Minibinder variants against a Streptomycetaceae metal-binding protein

The site on this metal-binding protein from Streptomycetaceae poses a mixed chemical problem. It is built mostly from loops, with aromatic and aliphatic side chains lying among acids, lysines and exposed backbone. A binder has to cover the greasy parts while leaving each polar group either a partner or access to water.

Target sequence: MNVNANRVRPRRGRLAAASAICALLAVTGCSSSSSGGSSSTTTPTSPPAGTASGAAARIVIKDFLFNPASLTVAPGTVVTVLNEDKTPHTATATDSKAFDTGTIAGGKSATFKAPATAGNYSYICNIHQYMKGTLTVR

Starting binder, a helical design of 88 residues: DRYERVARRLERLFERIKRILRERLRNDEFVIKQLNILEGPEGYHGLRVFFRYLLEEHPNELKDMRSEYEEFKRVIKEYEEEKEKANQ

Folding the sequences together gives this model.
């Protein structure tokens, strides 16, 4: 499981999850924030993968980033990956035997089953291999 | 109009940055492959993410390109703002 570590340069990494972006309407910003939110079409900081509505097992791809960048699930959880980019992407474990959605066309989604074995699983887009995320199974 | 001017500027920056990166990192087949598949307007975001990654992985080869990266981010932001206005 090491690997991407060397790219860990992006220090505060986790914040990248921010690009995650969101869906949240909460900020609907209300309009006021429509253009007002100009600089921060944010990723809502709403609850990360822990959204009570059961959206906990969801990864959104937007702007060539996985959101959240790090997701924790129970073994065997079905994870939905929604591709909000127009460009095709994948979510492919670095050990590709662990999981691989295959190509997800723009605007489409796919699912995979989290591994049964607990551990940390790095994954990438196999097309754009600098796109990285982590699935923690516990 | 302003959206079109910003879009053309962003396209020129995108192509220029790809050209410079290809030249400086020409012996890195991974980098060349990844640059070659970034296209079109959505590729601006892909290059932003990849350029950030490359600055960290190749600091010596790219030490003078931090300002290009910052300008690219700024122009992408301006492009997205103008695109949003055009949709209103």

Nothing here is measured in a lab; every structure and every outcome is a computed prediction.

In the starting model, binder helix 3 lays Val49 against target Phe64, Leu65 and Tyr130, and binder Phe50 and Tyr53 also meet Tyr130. Earlier in that helix, His45 rests against target Asp63, and Glu42 hydrogen bonds to the target loop carrying Lys86 and Thr87. From binder helix 2, Phe30 touches target Gln129 and Gln34 hydrogen bonds to the backbone of target Ile127. Each step edits the parent, meaning the best design so far, and is compared with it.

Step 1 is H45Y, replacing the helix 3 histidine that lies against target Asp63. The variant's predicted interaction loses a great deal of strength against the parent, and the edit is dropped. No reliable binding arrangement emerges, so there are no new contacts to read. The larger ring may be hard to accommodate as this parent sits on the target.

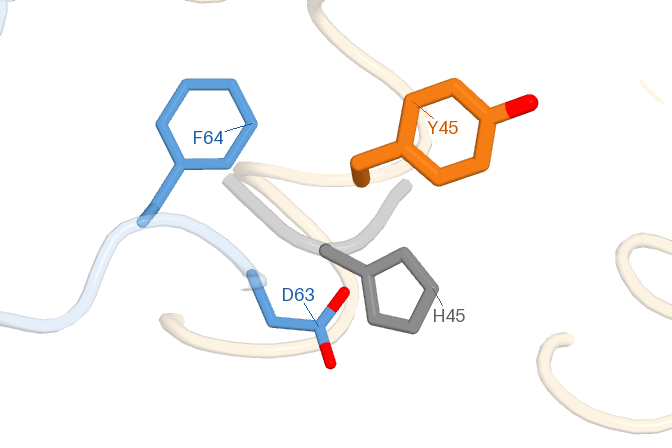
H45Y near target Asp63 and Phe64, with the old side chain in gray, the new one in orange and target residues in blue. Here and below, any dashes link polar atoms that lie close in one sampled model; the text goes by what most predictions agree on, which may be fewer bonds.

Step 2 is I37W+E57W. Binder Ile37 in helix 2 grazes target Ile127 and His128, while binder Glu57 in helix 3 has no lasting contact. Incorporating the pair is predicted to reduce affinity sharply, so the parent stays. The variant cannot be placed with confidence. A bulky indole could crowd the interface, but the loss cannot be assigned to either edit.

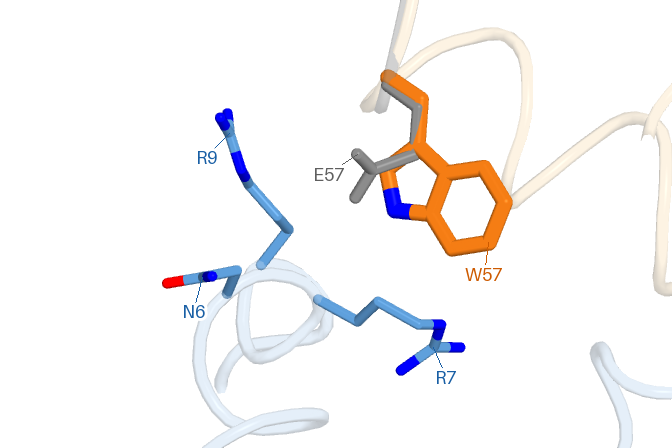
E57W with target Asn6, Arg7 and Arg9, the variant overlaid on the parent's pose.

Step 3 is E80K, at a helix 4 glutamate with no regular partner on the target. The computed verdict on binding is favorable, and the variant becomes the parent. The binder shifts, and its new Lys80 forms a salt bridge with target Asp63. Turning an acid into a base within reach of that carboxylate probably supplies the gain, and it brings another helix into the interface.

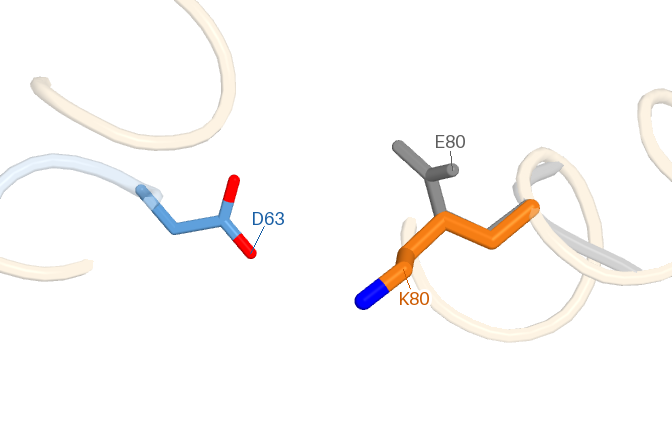
E80K with target Asp63, the previous binder overlaid on the new pose.

Step 4 is G46I, at a helix 3 glycine that only brushes target Phe64 and Tyr130. The predicted effect is that binding gets much weaker, and glycine stays. The modelled complex is too uncertain to show contacts. Glycine's lack of a side chain may be what lets the helix lie close to the target's rings, so a light contact need not mean spare room.

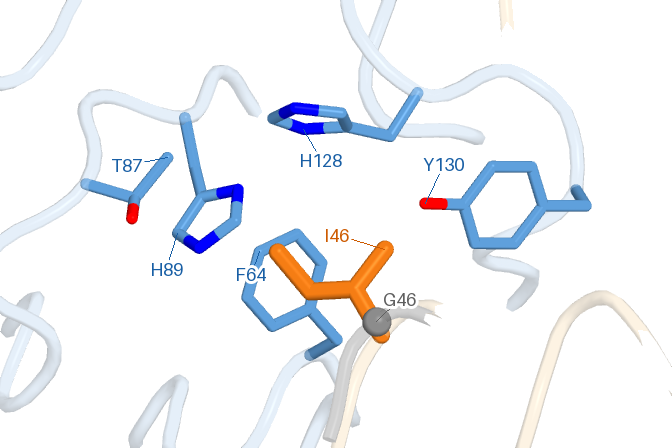
G46I overlaid on the parent's pose, among target Phe64, Thr87, His89, His128 and Tyr130.

Step 5 is E42K. Binder Glu42 in helix 3 lies against target Asp85 and Lys86, close to the like charge of the aspartate, and hydrogen bonds to the backbone of Lys86 and Thr87 and to the Thr87 side chain. The modelled interaction loses much of the parent's strength, and the edit is discarded. No dependable pose remains. Lysine would remove the repulsion, but it cannot accept hydrogen bonds as a carboxylate does, and those bonds likely matter more.

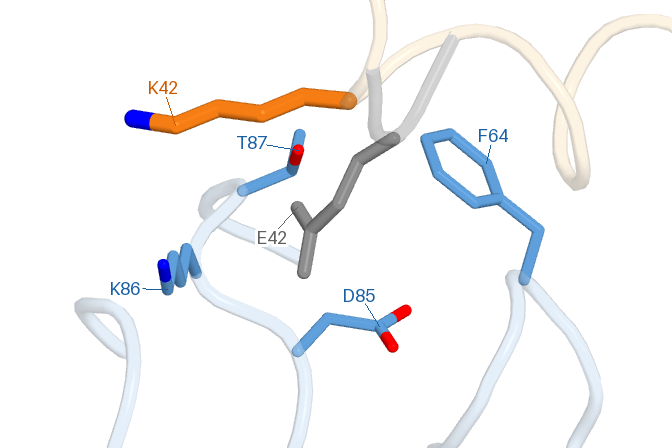
E42K overlaid on the parent's pose, beside target Phe64, Asp85, Lys86 and Thr87.

Step 6 is F50L, at the helix 3 phenylalanine resting against target Tyr130. Incorporating it is expected to boost affinity, and it joins E80K in the parent. Binder Leu50 still meets Tyr130, in a shifted pose. A smaller side chain that remains hydrophobic may let the helix settle more comfortably around the tyrosine ring.

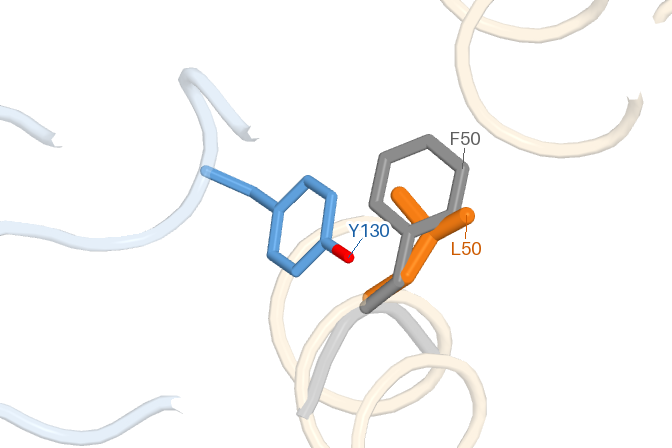
F50L with target Tyr130, the previous binder overlaid on the new pose.

Step 7 is Q34F. This helix 2 glutamine hydrogen bonds to the backbone of target Ile127 and leans on target Tyr130. The predicted verdict is strongly unfavorable, so glutamine is retained. The variant finds no convincing position on the target. Phenylalanine cannot replace the amide's hydrogen bond, and it may cover a backbone group that then has no partner.

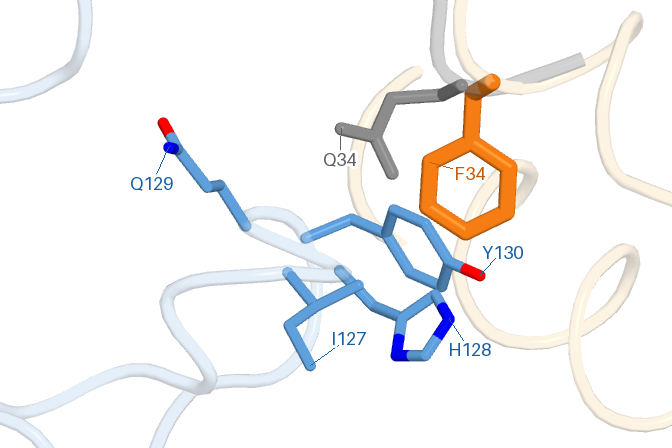
Q34F overlaid on the parent's pose, with target Ile127, His128, Gln129 and Tyr130.

Step 8 is N27D, at a binder loop asparagine in glancing contact with target Asn4. The expected effect is that binding gets neither appreciably stronger nor weaker, and the parent is unchanged. The pose moves, and binder Asp27 holds no consistent contact. The original touch probably contributes little.

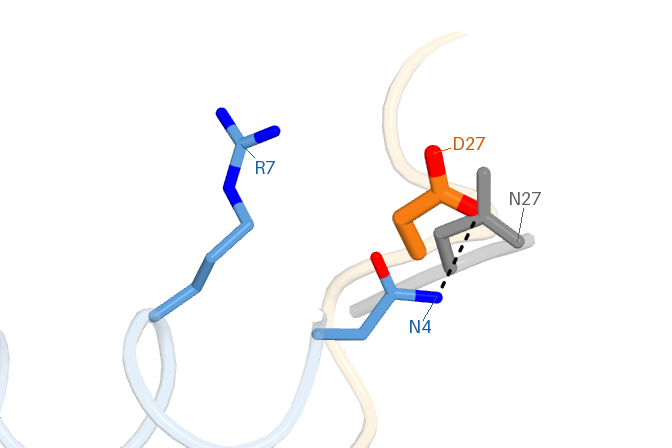
N27D with target Asn4 and Arg7.

Step 9 is I37A. In the current parent, this helix 2 isoleucine sits against target Ile127 and His128. The variant's computed interaction falls far below the parent's in strength, and the edit is dropped. Binder Ala37 only just reaches His128, although binder Gln34 gains a hydrogen bond to the backbone of target Gln129. The lost hydrophobic packing appears to outweigh that new bond.

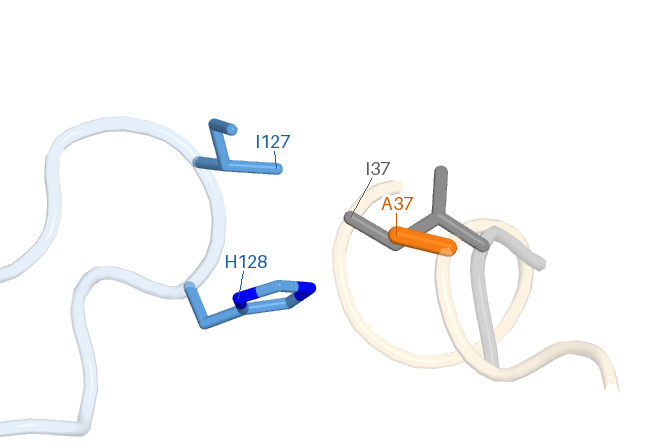
I37A with target Ile127 and His128.

Step 10 is L50R, at the helix 3 leucine that contacts target Tyr130. Incorporating it is predicted to reduce affinity greatly, so leucine stays. The complex has no trustworthy geometry. Both phenylalanine and leucine support an interface here, which suggests that a long, charged side chain pays too much to shed its water beside the target ring.

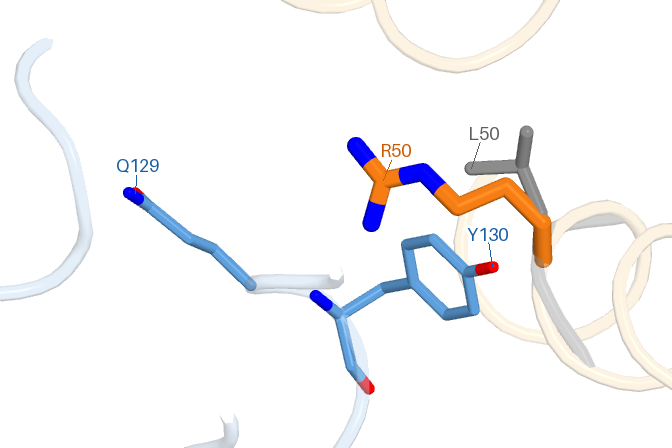
L50R overlaid on the parent's pose, with target Gln129 and Tyr130.

Step 11 is H58Y, at a binder loop histidine with no persistent target contact. The modelled verdict on binding is unfavorable, and the edit is not kept. Binder Tyr58 finds no lasting partner either, so the contacts do not explain the loss.

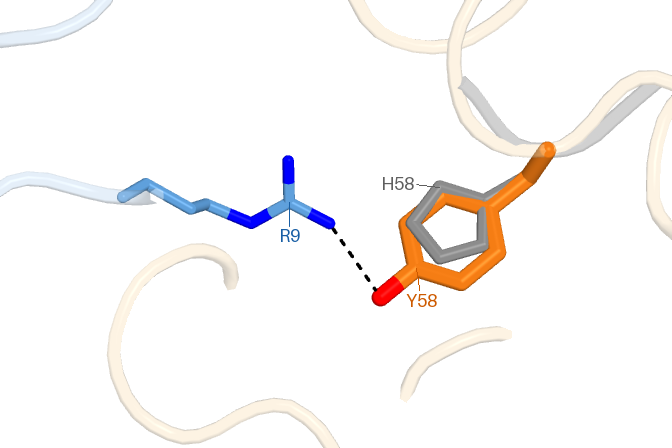
H58Y with target Arg9, the parent overlaid on the variant's pose.

Step 12 is G46M, returning to the helix 3 glycine that skims target Phe64 and Tyr130. The predicted effect is far weaker binding, and the parent stands. The binder's placement becomes uncertain. Methionine is flexible and unbranched yet fares like isoleucine, which points to added volume as a likelier problem than branching.

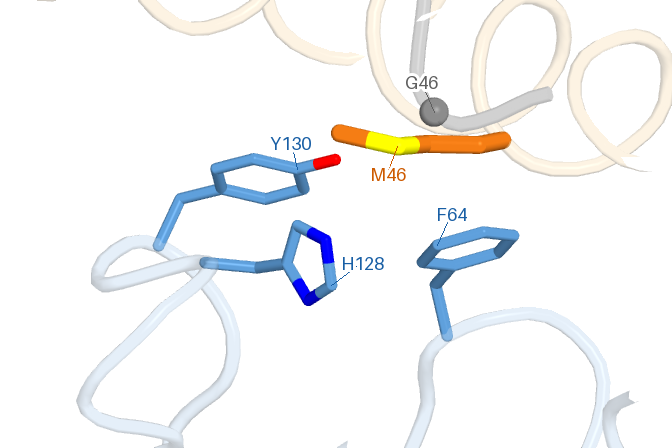
G46M with target Phe64, His128 and Tyr130.

Step 13 is G40T+H45Y. Binder Gly40 lies in a loop without a stable target contact, and binder His45 now touches target Asp63 and Phe64. The predicted interaction gains strength over the parent, and both edits are carried forward. In the shifted pose, binder Tyr45 rests against Asp63 and binder Thr40 has no regular partner. H45Y alone fared very badly in step 1, but it now comes with G40T, in a parent carrying E80K and F50L. Threonine might restrict the loop, or the earlier edits might make room for tyrosine. Neither member of the pair can be credited separately.

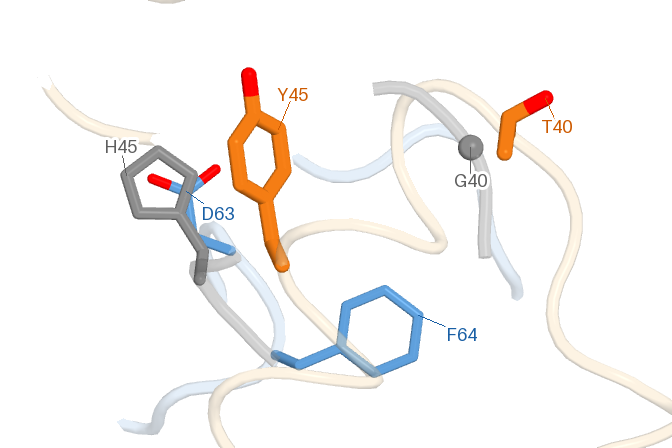
G40T+H45Y with target Asp63 and Phe64.

Step 14 is D28Y+Y53L. Binder Asp28 is a loop residue with no sustained contact, while binder Tyr53 in helix 3 lies against target Tyr130 and Lys132. Incorporating both is expected to reduce affinity, and neither is kept. Binder Tyr28 stays unengaged, and Leu53 reaches Tyr130 but not Lys132. As the pose shifts, binder Gln34 gains a hydrogen bond to the backbone of target Gln129, and binder Ile37 closes onto target Ile127 and His128. Losing the ring's reach may outweigh those gains, though D28Y could also be responsible.

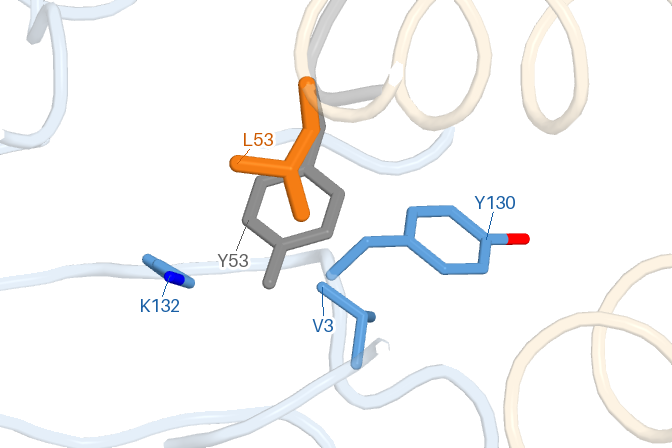
Y53L with target Val3, Tyr130 and Lys132, the parent overlaid on the variant's pose.

Step 15 is E57T, at a helix 3 glutamate that does not consistently reach the target. The computed verdict on binding is about neutral, and the parent stays. The pose shifts, but binder Thr57 is likewise without a partner, suggesting that this charge matters little to the interface.

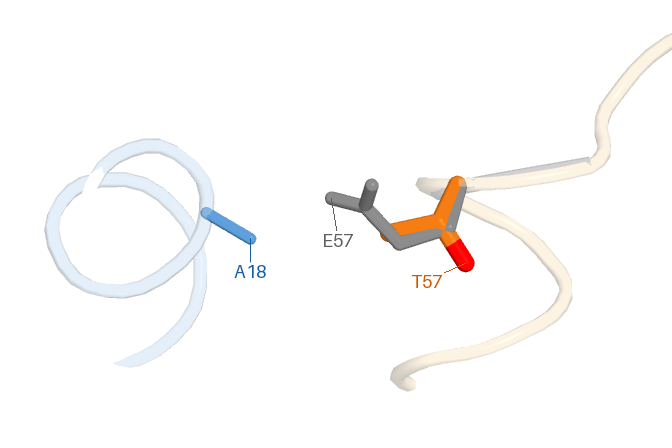
E57T with target Ala18, the parent overlaid on the variant's pose.

Step 16 is G46F, again at the helix 3 glycine lightly touching target Phe64 and Tyr130. The expected effect is that binding gets weaker, so glycine remains. Binder Phe46 contacts target Phe64, His128 and Tyr130 in an altered pose. Binder Phe30 picks up Tyr130, and binder Gln34 meets target Gln129 and hydrogen bonds to its backbone. In exchange, binder Glu42 loses its contact with target Asp85 and its bond to the target Thr87 backbone, and binder Val49 leaves Tyr130. The ring seems to displace helix 3, with its aromatic contacts perhaps repaying part of the cost in a way that isoleucine and methionine cannot.

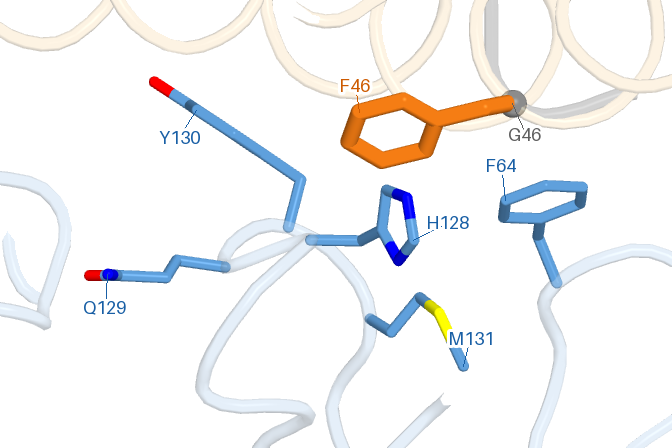
G46F with target Phe64, His128, Gln129, Tyr130 and Met131, the parent overlaid on the variant's pose.

Step 17 is Y53F, removing the hydroxyl from the helix 3 tyrosine that meets target Tyr130 and Lys132. The modelled interaction keeps roughly the strength of the parent, which is retained. Binder Phe53 preserves both contacts, so the ring probably does the work and the hydroxyl adds little.

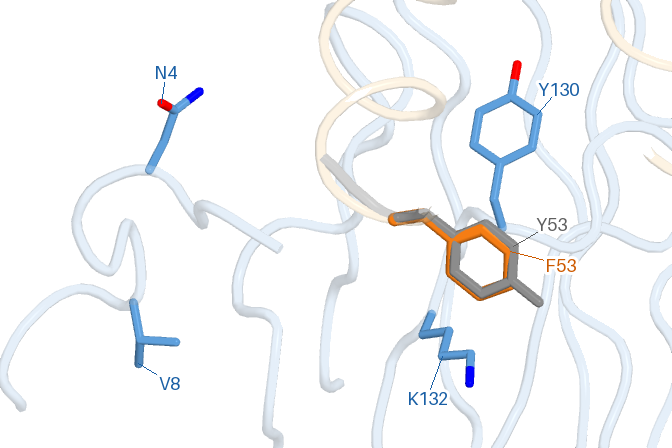
Y53F with target Asn4, Val8, Tyr130 and Lys132.

The best design overall is the one from step 13, which carries G40T+H45Y+F50L+E80K. Its predicted binding is far better than that of the start, and its interface is modelled with confidence.

Final binder sequence: DRYERVARRLERLFERIKRILRERLRNDEFVIKQLNILETPEGYYGLRVLFRYLLEEHPNELKDMRSEYEEFKRVIKEYKEEKEKANQ

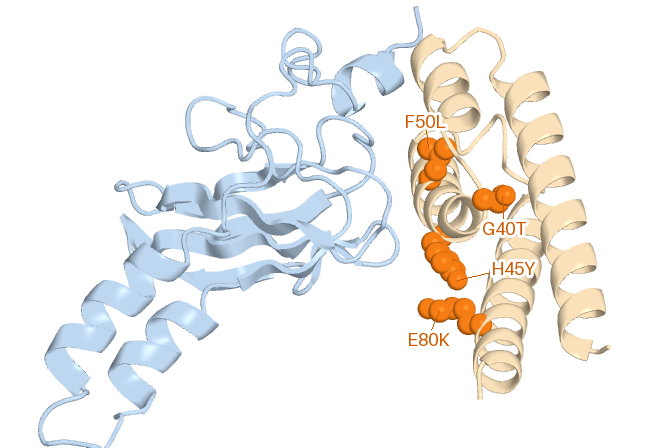
The whole final complex, with the target in pale blue, the binder in pale orange and the side chains that differ from the start as orange spheres.

The predictions favor a binder that surrounds target Tyr130 with nonpolar surface from helix 3. Binder Val49, never varied here, spans target Phe64, Leu65 and Tyr130. Binder position 50 does best with leucine among the residues tried, and position 53 accepts either tyrosine or phenylalanine, whose rings also reach target Lys132. Glycine is preferred at binder position 46, apparently because it allows a close approach. On helix 2, isoleucine at position 37 is favored over alanine beside target Ile127 and His128.

Around that core, the predictions favor polar partners for the target's loops: the amide of binder Gln34 for the Ile127 backbone, the carboxylate of binder Glu42 for Lys86 and Thr87 despite nearby target Asp85, and the positive charge of binder Lys80 for Asp63. Binder Tyr45 is favored only in the company of Thr40, Leu50 and Lys80. The changes to avoid in the binder are added bulk at 46, arginine at 50, trimming at 37, and replacing 34 or 42 with side chains that cannot make the same hydrogen bonds. At the periphery, modest edits at binder positions 27 and 57 leave predicted binding about level, while tyrosine at 58 lowers it even without a lasting contact.